Student: The site on this actinomycete ester cyclase mixes charged side chains and exposed backbone with a few greasy patches, spread mostly over helices and loops. How does a nanobody satisfy the polar groups while covering the rest?

The target: MSEQTKAATSVAGAAEVHRRVVELFSAGRREEALALIDPDVVDHRGGTSGDHKGVAAWKQKWEYLDDSVRSTIEHNVASGDFSVNRYTVRGTHPASGRSYEVTGIDMVRVWEGKIVEHWALVDSPAIGHQLGVCENA

The starting nanobody, numbered sequentially along its chain: QVQLQESGGGLVQAGGSLRLSCAVSGIAVNLLNFYWYRQAPGKQRELVAIIGYEGRLFYADSAKGRFTISRDNTKNTVYLQMDNLKPEDTAVYYCNAIRGNNVYWGQGTQVTVSS

Computed backbone of the complex, before any changes:
């Protein structure tokens, strides 16, 4: 077996890393999912949240999510180091028991088997609507 | 551990104002998503306002334009400013805070709006 074949099989592609993080997260295996996030990741959360740096900030955003939250990949497009998922997030609001279902899109850049950069856009107005509230414009 | 304590309820004439407070101990308020709920006698508890940990604000239609939720990190307190109060705003108001699987509730404070 050539070194090229070994190198190719030892470094997961962008789509595979992106899918694996989502699968591990949705299975409740968050520490394993965090192992696929580069320690120096740049997270461009979008909207008013601004950029966050480092895997500790990434872990903190997941700490706001209860165990009911699941993400399903609806479509994936990948090219080179980049992967884009269109996804559906489902969960149950812990205090009210109301379920929600919203769509989003995120893009990752992957380097040496880890997510090094992330962009996201989530339909937050739909979450508010499903909870009976609207964001103040 | 984590405790939420509402205050600021009372009796007020229609058209008046009240400011409810939710004082938090055991955790910094900016680490929580906060909700104000209210429940009138014989009615279902309803969501009134949200302030997310990131600072985003959401209001029910019945509150929009009259109520303002806010947060003071120095006092570790969340507020609900209620202006132009109406008799239909009469209810017990509850603050609720959530982080992950942890759900915290206050005891509630009565707001009574007389005509």
């Amino acid at each position: 077996m050539s070194e090229q074949t070994k190198a190719a099989t030892s470094v997961a592609g962008a789509a595979e890393v992106h899918r694996r993080v989502v699968e591990l997260f949705s299975a409740g295996r968050r520490e394993e999912a965090l192992a696929l996030i580069d320690p120096d990741v740049v997270d461009h959360r979008g909207g008013t949240s601004g950029d966050h740096k480092g895997v500790a900030a990434w872990k903190q955003k997941w700490e706001y999510l209860d165990d009911s939250v699941r993400s399903t990949i609806e479509h994936n497009v990948a090219s080179g180091d980049f992967s884009v998922n269109r996804y559906t997030v489902r969960g149950t609001h812990p205090a009210s028991g109301r379920s929600y279902e919203v769509t989003g899109i995120d893009m990752v850049r992957v380097w040496e088997g880890k997510i090094v950069e992330h962009w996201a856009l989530v339909d937050s107005p739909a979450i508010g609507h499903q909870l009976g509230v609207c964001e103040n414009a | 551990q984590v405790q939420l304590q509402e205050s600021g309820g009372g009796l007020v004439q229609a058209g008046g104002s009240l400011r409810l407070s939710c004082a938090v101990s055991g955790i910094a308020v900016n680490l929580l998503n906060f909700y104000w709920y209210r429940q009138a006698p014989g009615k279902q508890r309803e969501l009134v306002a949200i302030i997310g940990y990131e600072g985003r604000l959401f209001y029910a239609d019945s509150a929009k334009g009259r109520f303002t939720i806010s947060r003071d990190n120095t006092k570790n307190t969340v507020y609900l400013q209620m202006d132009n109060l109406k008799p239909e705003d009469t209810a017990v108001y509850y603050c609720n805070a959530i982080r992950g699987n942890n759900v915290y509730w206050g005891q509630g404070t009565q707001v009574t709006v007389s005509s």

Tutor: Its CDR2 lies along the target's tail, V133 to N136, while CDR3 reaches the target's E63 to D67 and H93 to A95. All structures and binding outcomes here are computed, with interfaces judged from predicted complexes and nothing measured.

Student: What does Y35S, in CDR1, do?

Tutor: It gives a predicted gain and becomes the current lead. The tyrosine hydrogen-bonds to the target's H93 and rests against it, whereas serine has no stable partner. Elsewhere, the binder's Y37 now meets the target's A95, and its F58 meets the target's S124. Removing the bulky ring may let the surrounding surface settle better.

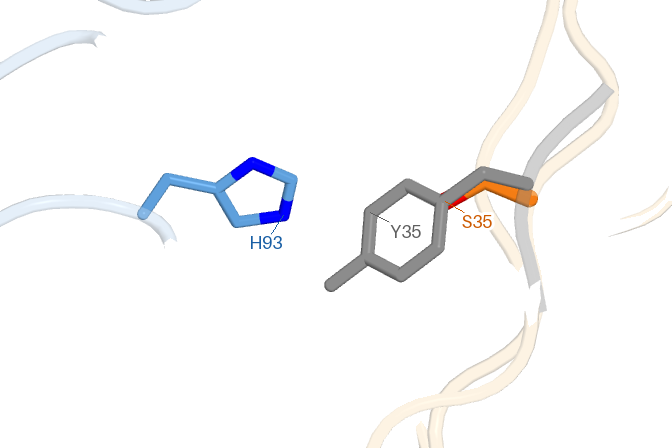
Y35S beside the target's H93, with the old side chain gray, the new one orange and target residues blue. Dashes in these pictures mark polar contacts in a single prediction; the discussion ignores those that don't recur across predictions.

Student: What about L31Q in CDR1 with N96V in CDR3?

Tutor: That mutant is far less likely to bind, by the model, and has no reliable placement on the target. The original residues only graze the target, L31 at Y64 and N96 at A95. Such light contacts do not explain the loss, and neither substitution can be singled out.

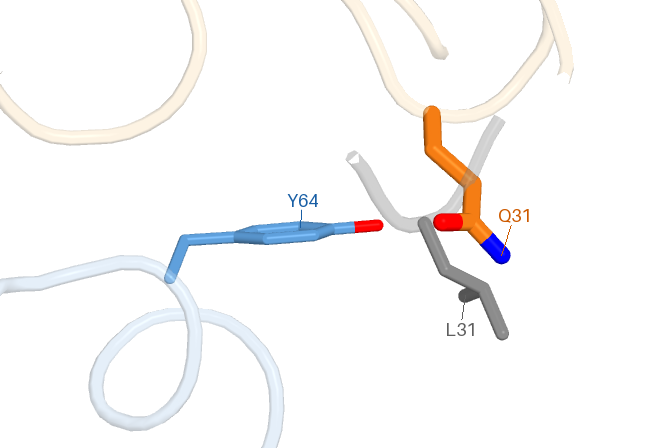
L31Q shown with the target's Y64.

Student: And I50H with Y53W, both in CDR2?

Tutor: The pair underperforms badly in silico, leaving the binding arrangement uncertain. In the lead, I50 brushes the target's L131 and V133, and Y53 lies against the target's Y64. A polar histidine near greasy residues could be costly, as could the larger tryptophan ring, but their effects are not separated.

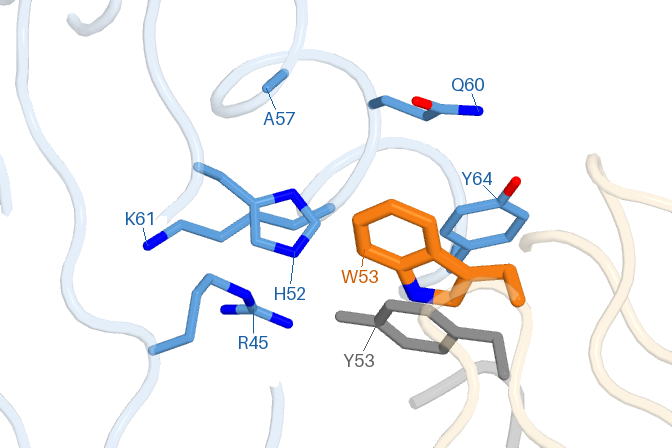
Y53W among the target's R45, H52, A57, Q60, K61 and Y64.

Student: How does Y59F, in CDR2, fare?

Tutor: The prediction is essentially unchanged, so the lead stays. Both rings lie against the target's N136, and both residues make a backbone hydrogen bond with the target's C134, so the hydroxyl seems dispensable. The binder's F58 loses the target's S124, and its G100 loses a backbone bond to the target's Y64, at no evident cost.

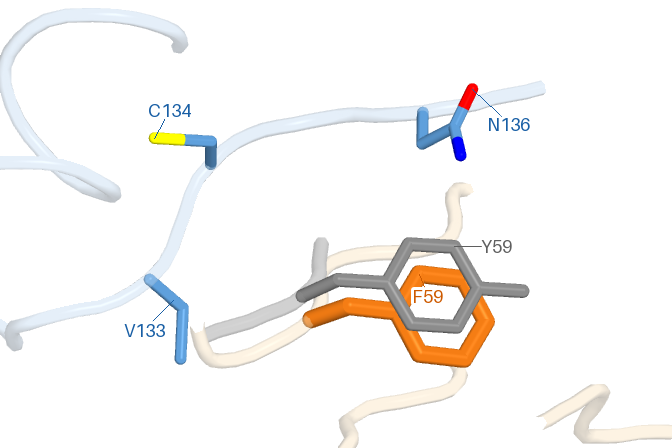
Y59F with the target's V133, C134 and N136.

Student: What happens with I50V, in CDR2?

Tutor: It is a predicted loss. Isoleucine just reaches the target's L131 and V133, while valine, one carbon smaller, keeps no consistent contact. Even a light touch on this hydrophobic patch appears to be useful.

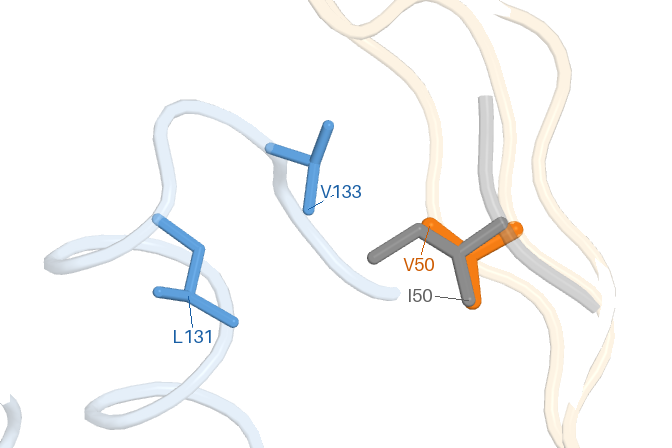
I50V near the target's L131 and V133.

Student: Suppose we combine L32T in CDR1 with G100S in CDR3?

Tutor: The predicted loss is large, and no dependable complex emerges. The lead's L32 skims the target's Y64, and its G100 makes backbone hydrogen bonds with the target's E63 and Y64. Either substitution might disturb how the loops meet that helix.

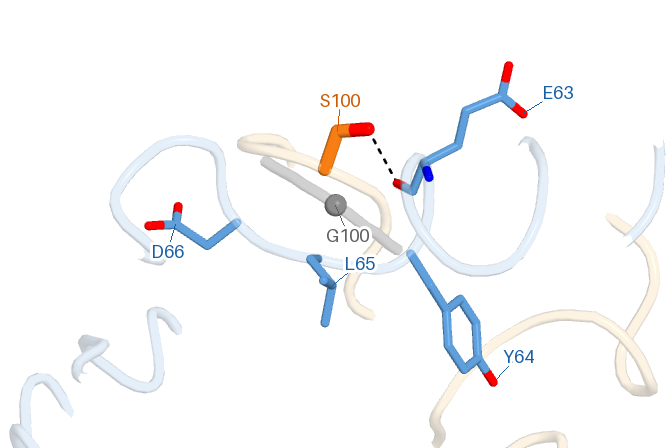
G100S alongside the target's E63, Y64, L65 and D66.

Student: And G100Y by itself?

Tutor: By the model, it is much less likely to bind. No trustworthy arrangement replaces the one in which glycine bonds to the backbone of the target's E63 and Y64. A rigid aromatic ring may be hard to accommodate so close to the helix, though that need not apply to every side chain.

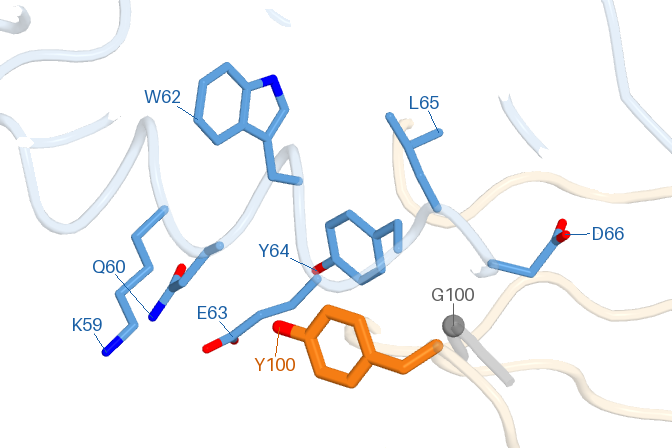
G100Y laid onto the earlier design's pose, with the target's K59, Q60 and W62 through D66.

Student: What does Y59E do in CDR2?

Tutor: It underperforms the lead in silico. The backbone bond to the target's C134 survives, but position 59 no longer covers the target's N136, although the binder's L57 picks up contact there. Since phenylalanine is tolerated, the cost probably comes from losing the ring or from adding a negative charge near the target's E135.

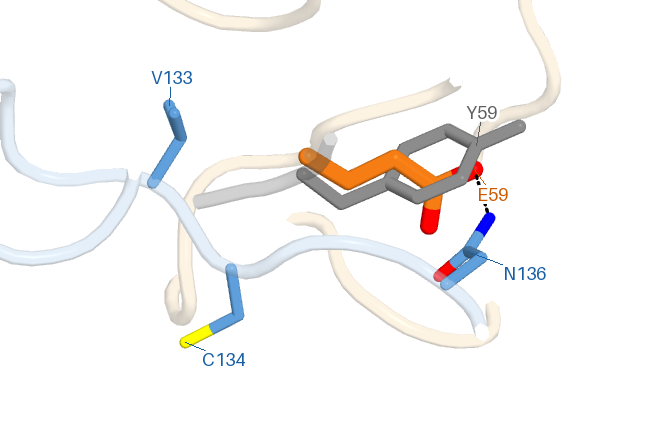
Y59E with the target's V133, C134 and N136.

Student: How about L31Y, in CDR1?

Tutor: This mutant is about as likely to bind as the lead, by the model, and is not kept. Leucine grazes the target's Y64, and tyrosine grazes both that residue and the target's Q60. There seems to be room for a ring, but little for it to gain.

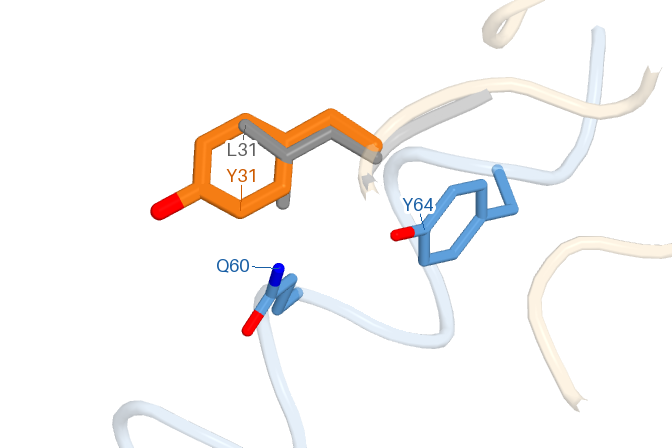
L31Y near the target's Q60 and Y64.

Student: And L31R at the same position?

Tutor: That brings a large predicted loss. The light touch on the target's Y64 becomes a hydrogen bond involving backbone, so the contacts alone do not account for it. With leucine and tyrosine both acceptable, one possibility is that a positive charge is unwelcome here.

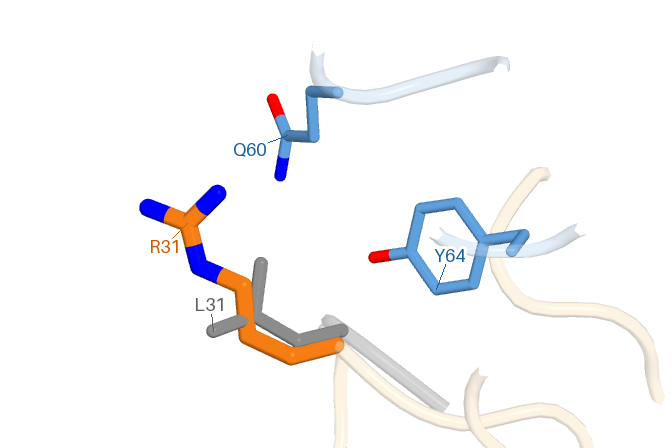
L31R near the target's Q60 and Y64.

Student: What comes of L57I in CDR2 with V103N in CDR3?

Tutor: They perform on a par with the lead in silico, and neither is carried forward. Isoleucine keeps leucine's backbone bond to the target's N136 and adds packing against it. Valine covers the target's P94 and A95, but asparagine covers only P94, and the binder's F58 lets go of the target's S124. Small effects may cancel, or both substitutions may be neutral.

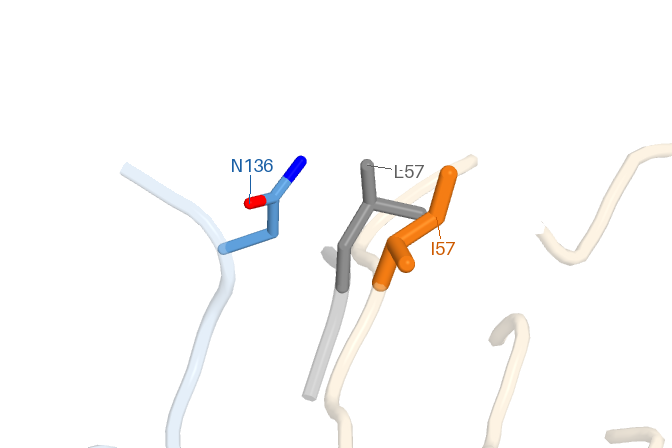
L57I beside the target's N136.

Student: What about R56Y with Y59N, both in CDR2?

Tutor: Together they are far less likely to bind, by the model. Tyrosine at 56 keeps the hydrogen bond to the target's S124 and leans on that residue, but cannot replace arginine's salt bridge with the target's E135. Asparagine at 59 retains the contacts with the target's C134 and N136, while the binder's W105 loses the target's A95. The missing charge pair is a plausible cause, though the change at 59 could contribute.

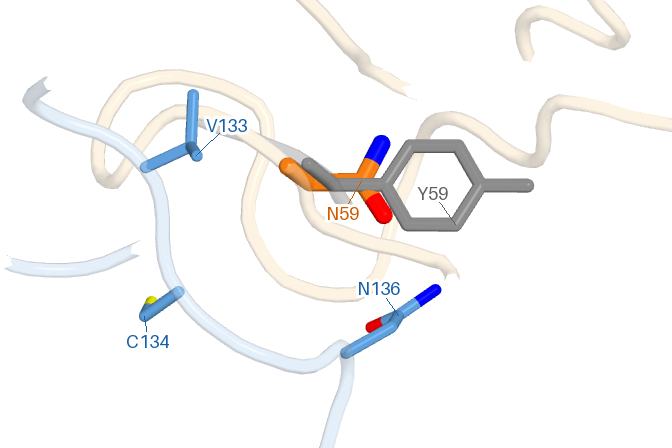
Y59N with the target's V133, C134 and N136.

Student: And N30S in CDR1 with G100R in CDR3?

Tutor: This mutant outperforms the lead in silico and takes its place. Where asparagine only brushes the target's Y64, the binder's S30 makes a hydrogen bond to it involving backbone. R100 keeps glycine's backbone bond to the target's E63, though not the one to Y64, and adds salt bridges with the target's E63 and D67. It also packs against the target's E63 and R30, despite the positive charge on R30. The binder's R99 stops packing on the target's Y64.

A flexible, cationic side chain plausibly suits this acidic patch in a way that tyrosine cannot. Still, the two substitutions arrive together, so the credit belongs to the pair.

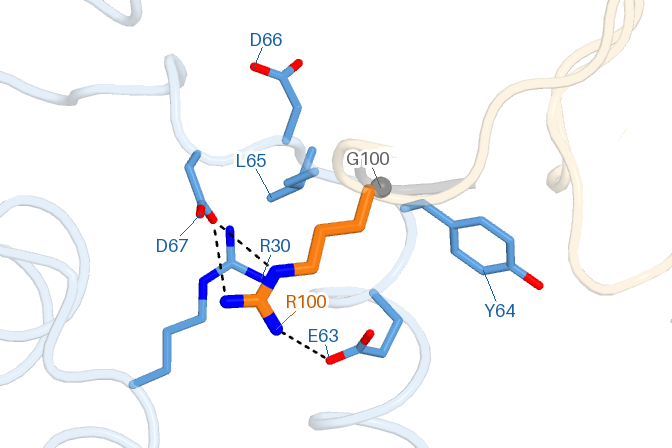
G100R among the target's R30 and E63 through D67.

Student: On that background, what do Y59M in CDR2 and R100K in CDR3 do?

Tutor: The result is a predicted loss. Both keep their backbone bonds, to the target's C134 and E63 respectively, but methionine gives up the packing on the target's N136. Lysine loses both salt bridges and arginine's packing, yet remains near the target's positive R30. The binder's R99 also loses its packing on the target's E63. Arginine's broad guanidinium may bridge two acids better than lysine's amine, but the methionine could also be responsible.

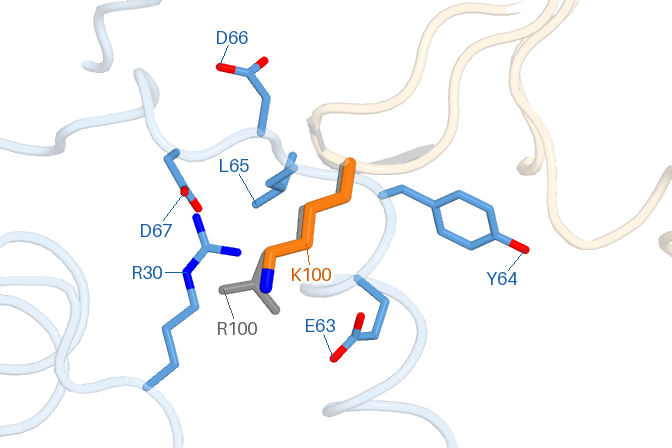
R100K among the target's R30 and E63 through D67.

Student: How does N101S, in CDR3, fare?

Tutor: It falls far below the current lead in silico. Asparagine packs against the target's D66 and D67 and hydrogen-bonds to both the side chain and the backbone of D67. Serine keeps only the side-chain bond, and a new contact between the binder's N33 and the target's Y64 does not compensate. The longer amide seems to fit this loop in a way that a hydroxyl cannot.

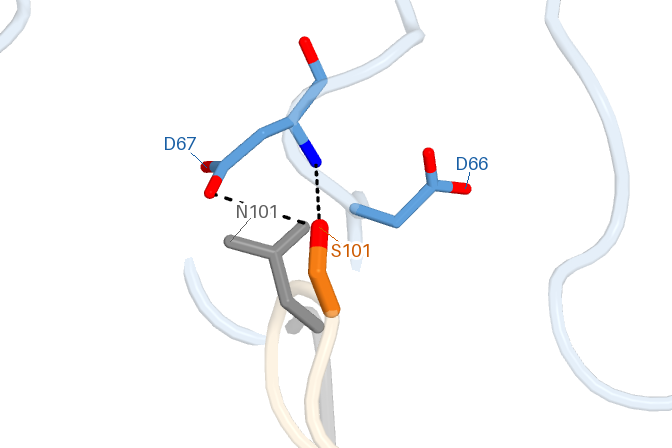
N101S beside the target's D66 and D67.

Student: What about Y59D in CDR2 with V103T in CDR3?

Tutor: The model makes this mutant much less likely to bind. Aspartate keeps the backbone bond to the target's C134 but no longer covers N136, echoing glutamate. Threonine only skims the target's P94, where valine covers both P94 and A95, and the binder's I98 also loses A95. The binder gains hydrogen bonds, from N33 to the backbone of the target's Y64 and from Y37 to the target's H93, and N33 packs on Y64 too. These apparently cannot offset the lost packing, though the cost cannot be divided between the substitutions.

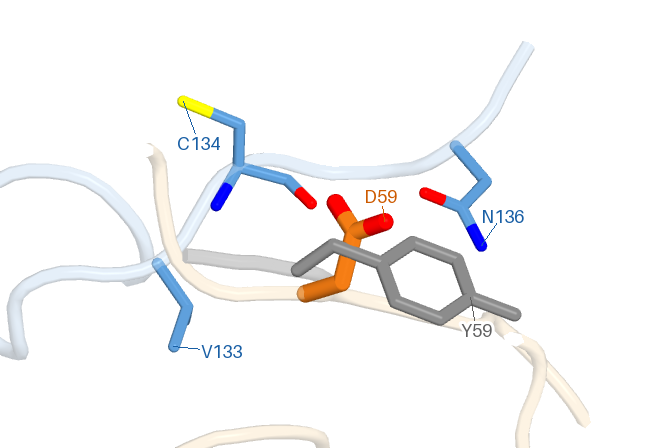
Y59D with the target's V133, C134 and N136.

Student: Which design comes out best overall?

Tutor: The one carrying Y35S, N30S and G100R. It shows a large predicted gain over the starting nanobody, and its interface is modelled with confidence.

Its sequence: QVQLQESGGGLVQAGGSLRLSCAVSGIAVSLLNFSWYRQAPGKQRELVAIIGYEGRLFYADSAKGRFTISRDNTKNTVYLQMDNLKPEDTAVYYCNAIRRNNVYWGQGTQVTVSS

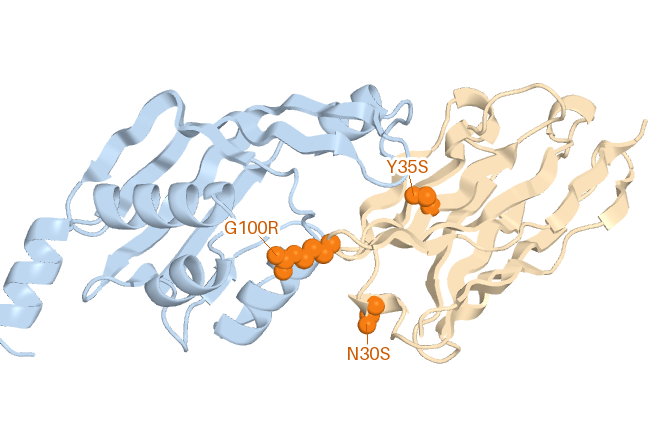
The whole final complex, with the target pale blue, the binder pale orange and the side chains that differ from the start as orange spheres.

Student: So what does this target want from a binder?

Tutor: At the target's acidic E63 and D67, the predictions favor arginine at binder position 100, seen together with serine at 30, and asparagine at 101. Along the target's tail, they favor backbone pairing through binder positions 57 and 59, an aromatic ring at 59, and isoleucine over valine at 50. The best design also keeps R56 paired with the target's E135, F58 spread over the tail and the nearby helix, and Y53 against the target's Y64.

Around the target's H93 to A95, the best design presents nonpolar surface from I98, V103, Y37 and W105, and the predictions favor a small serine over tyrosine at 35. On the binder, they argue against arginine at 31, tyrosine at 100, an acid at 59, and shortening the side chain at 50 or 101. An added hydrogen bond is no guarantee of a predicted gain here, and preserving close packing often appears to matter more.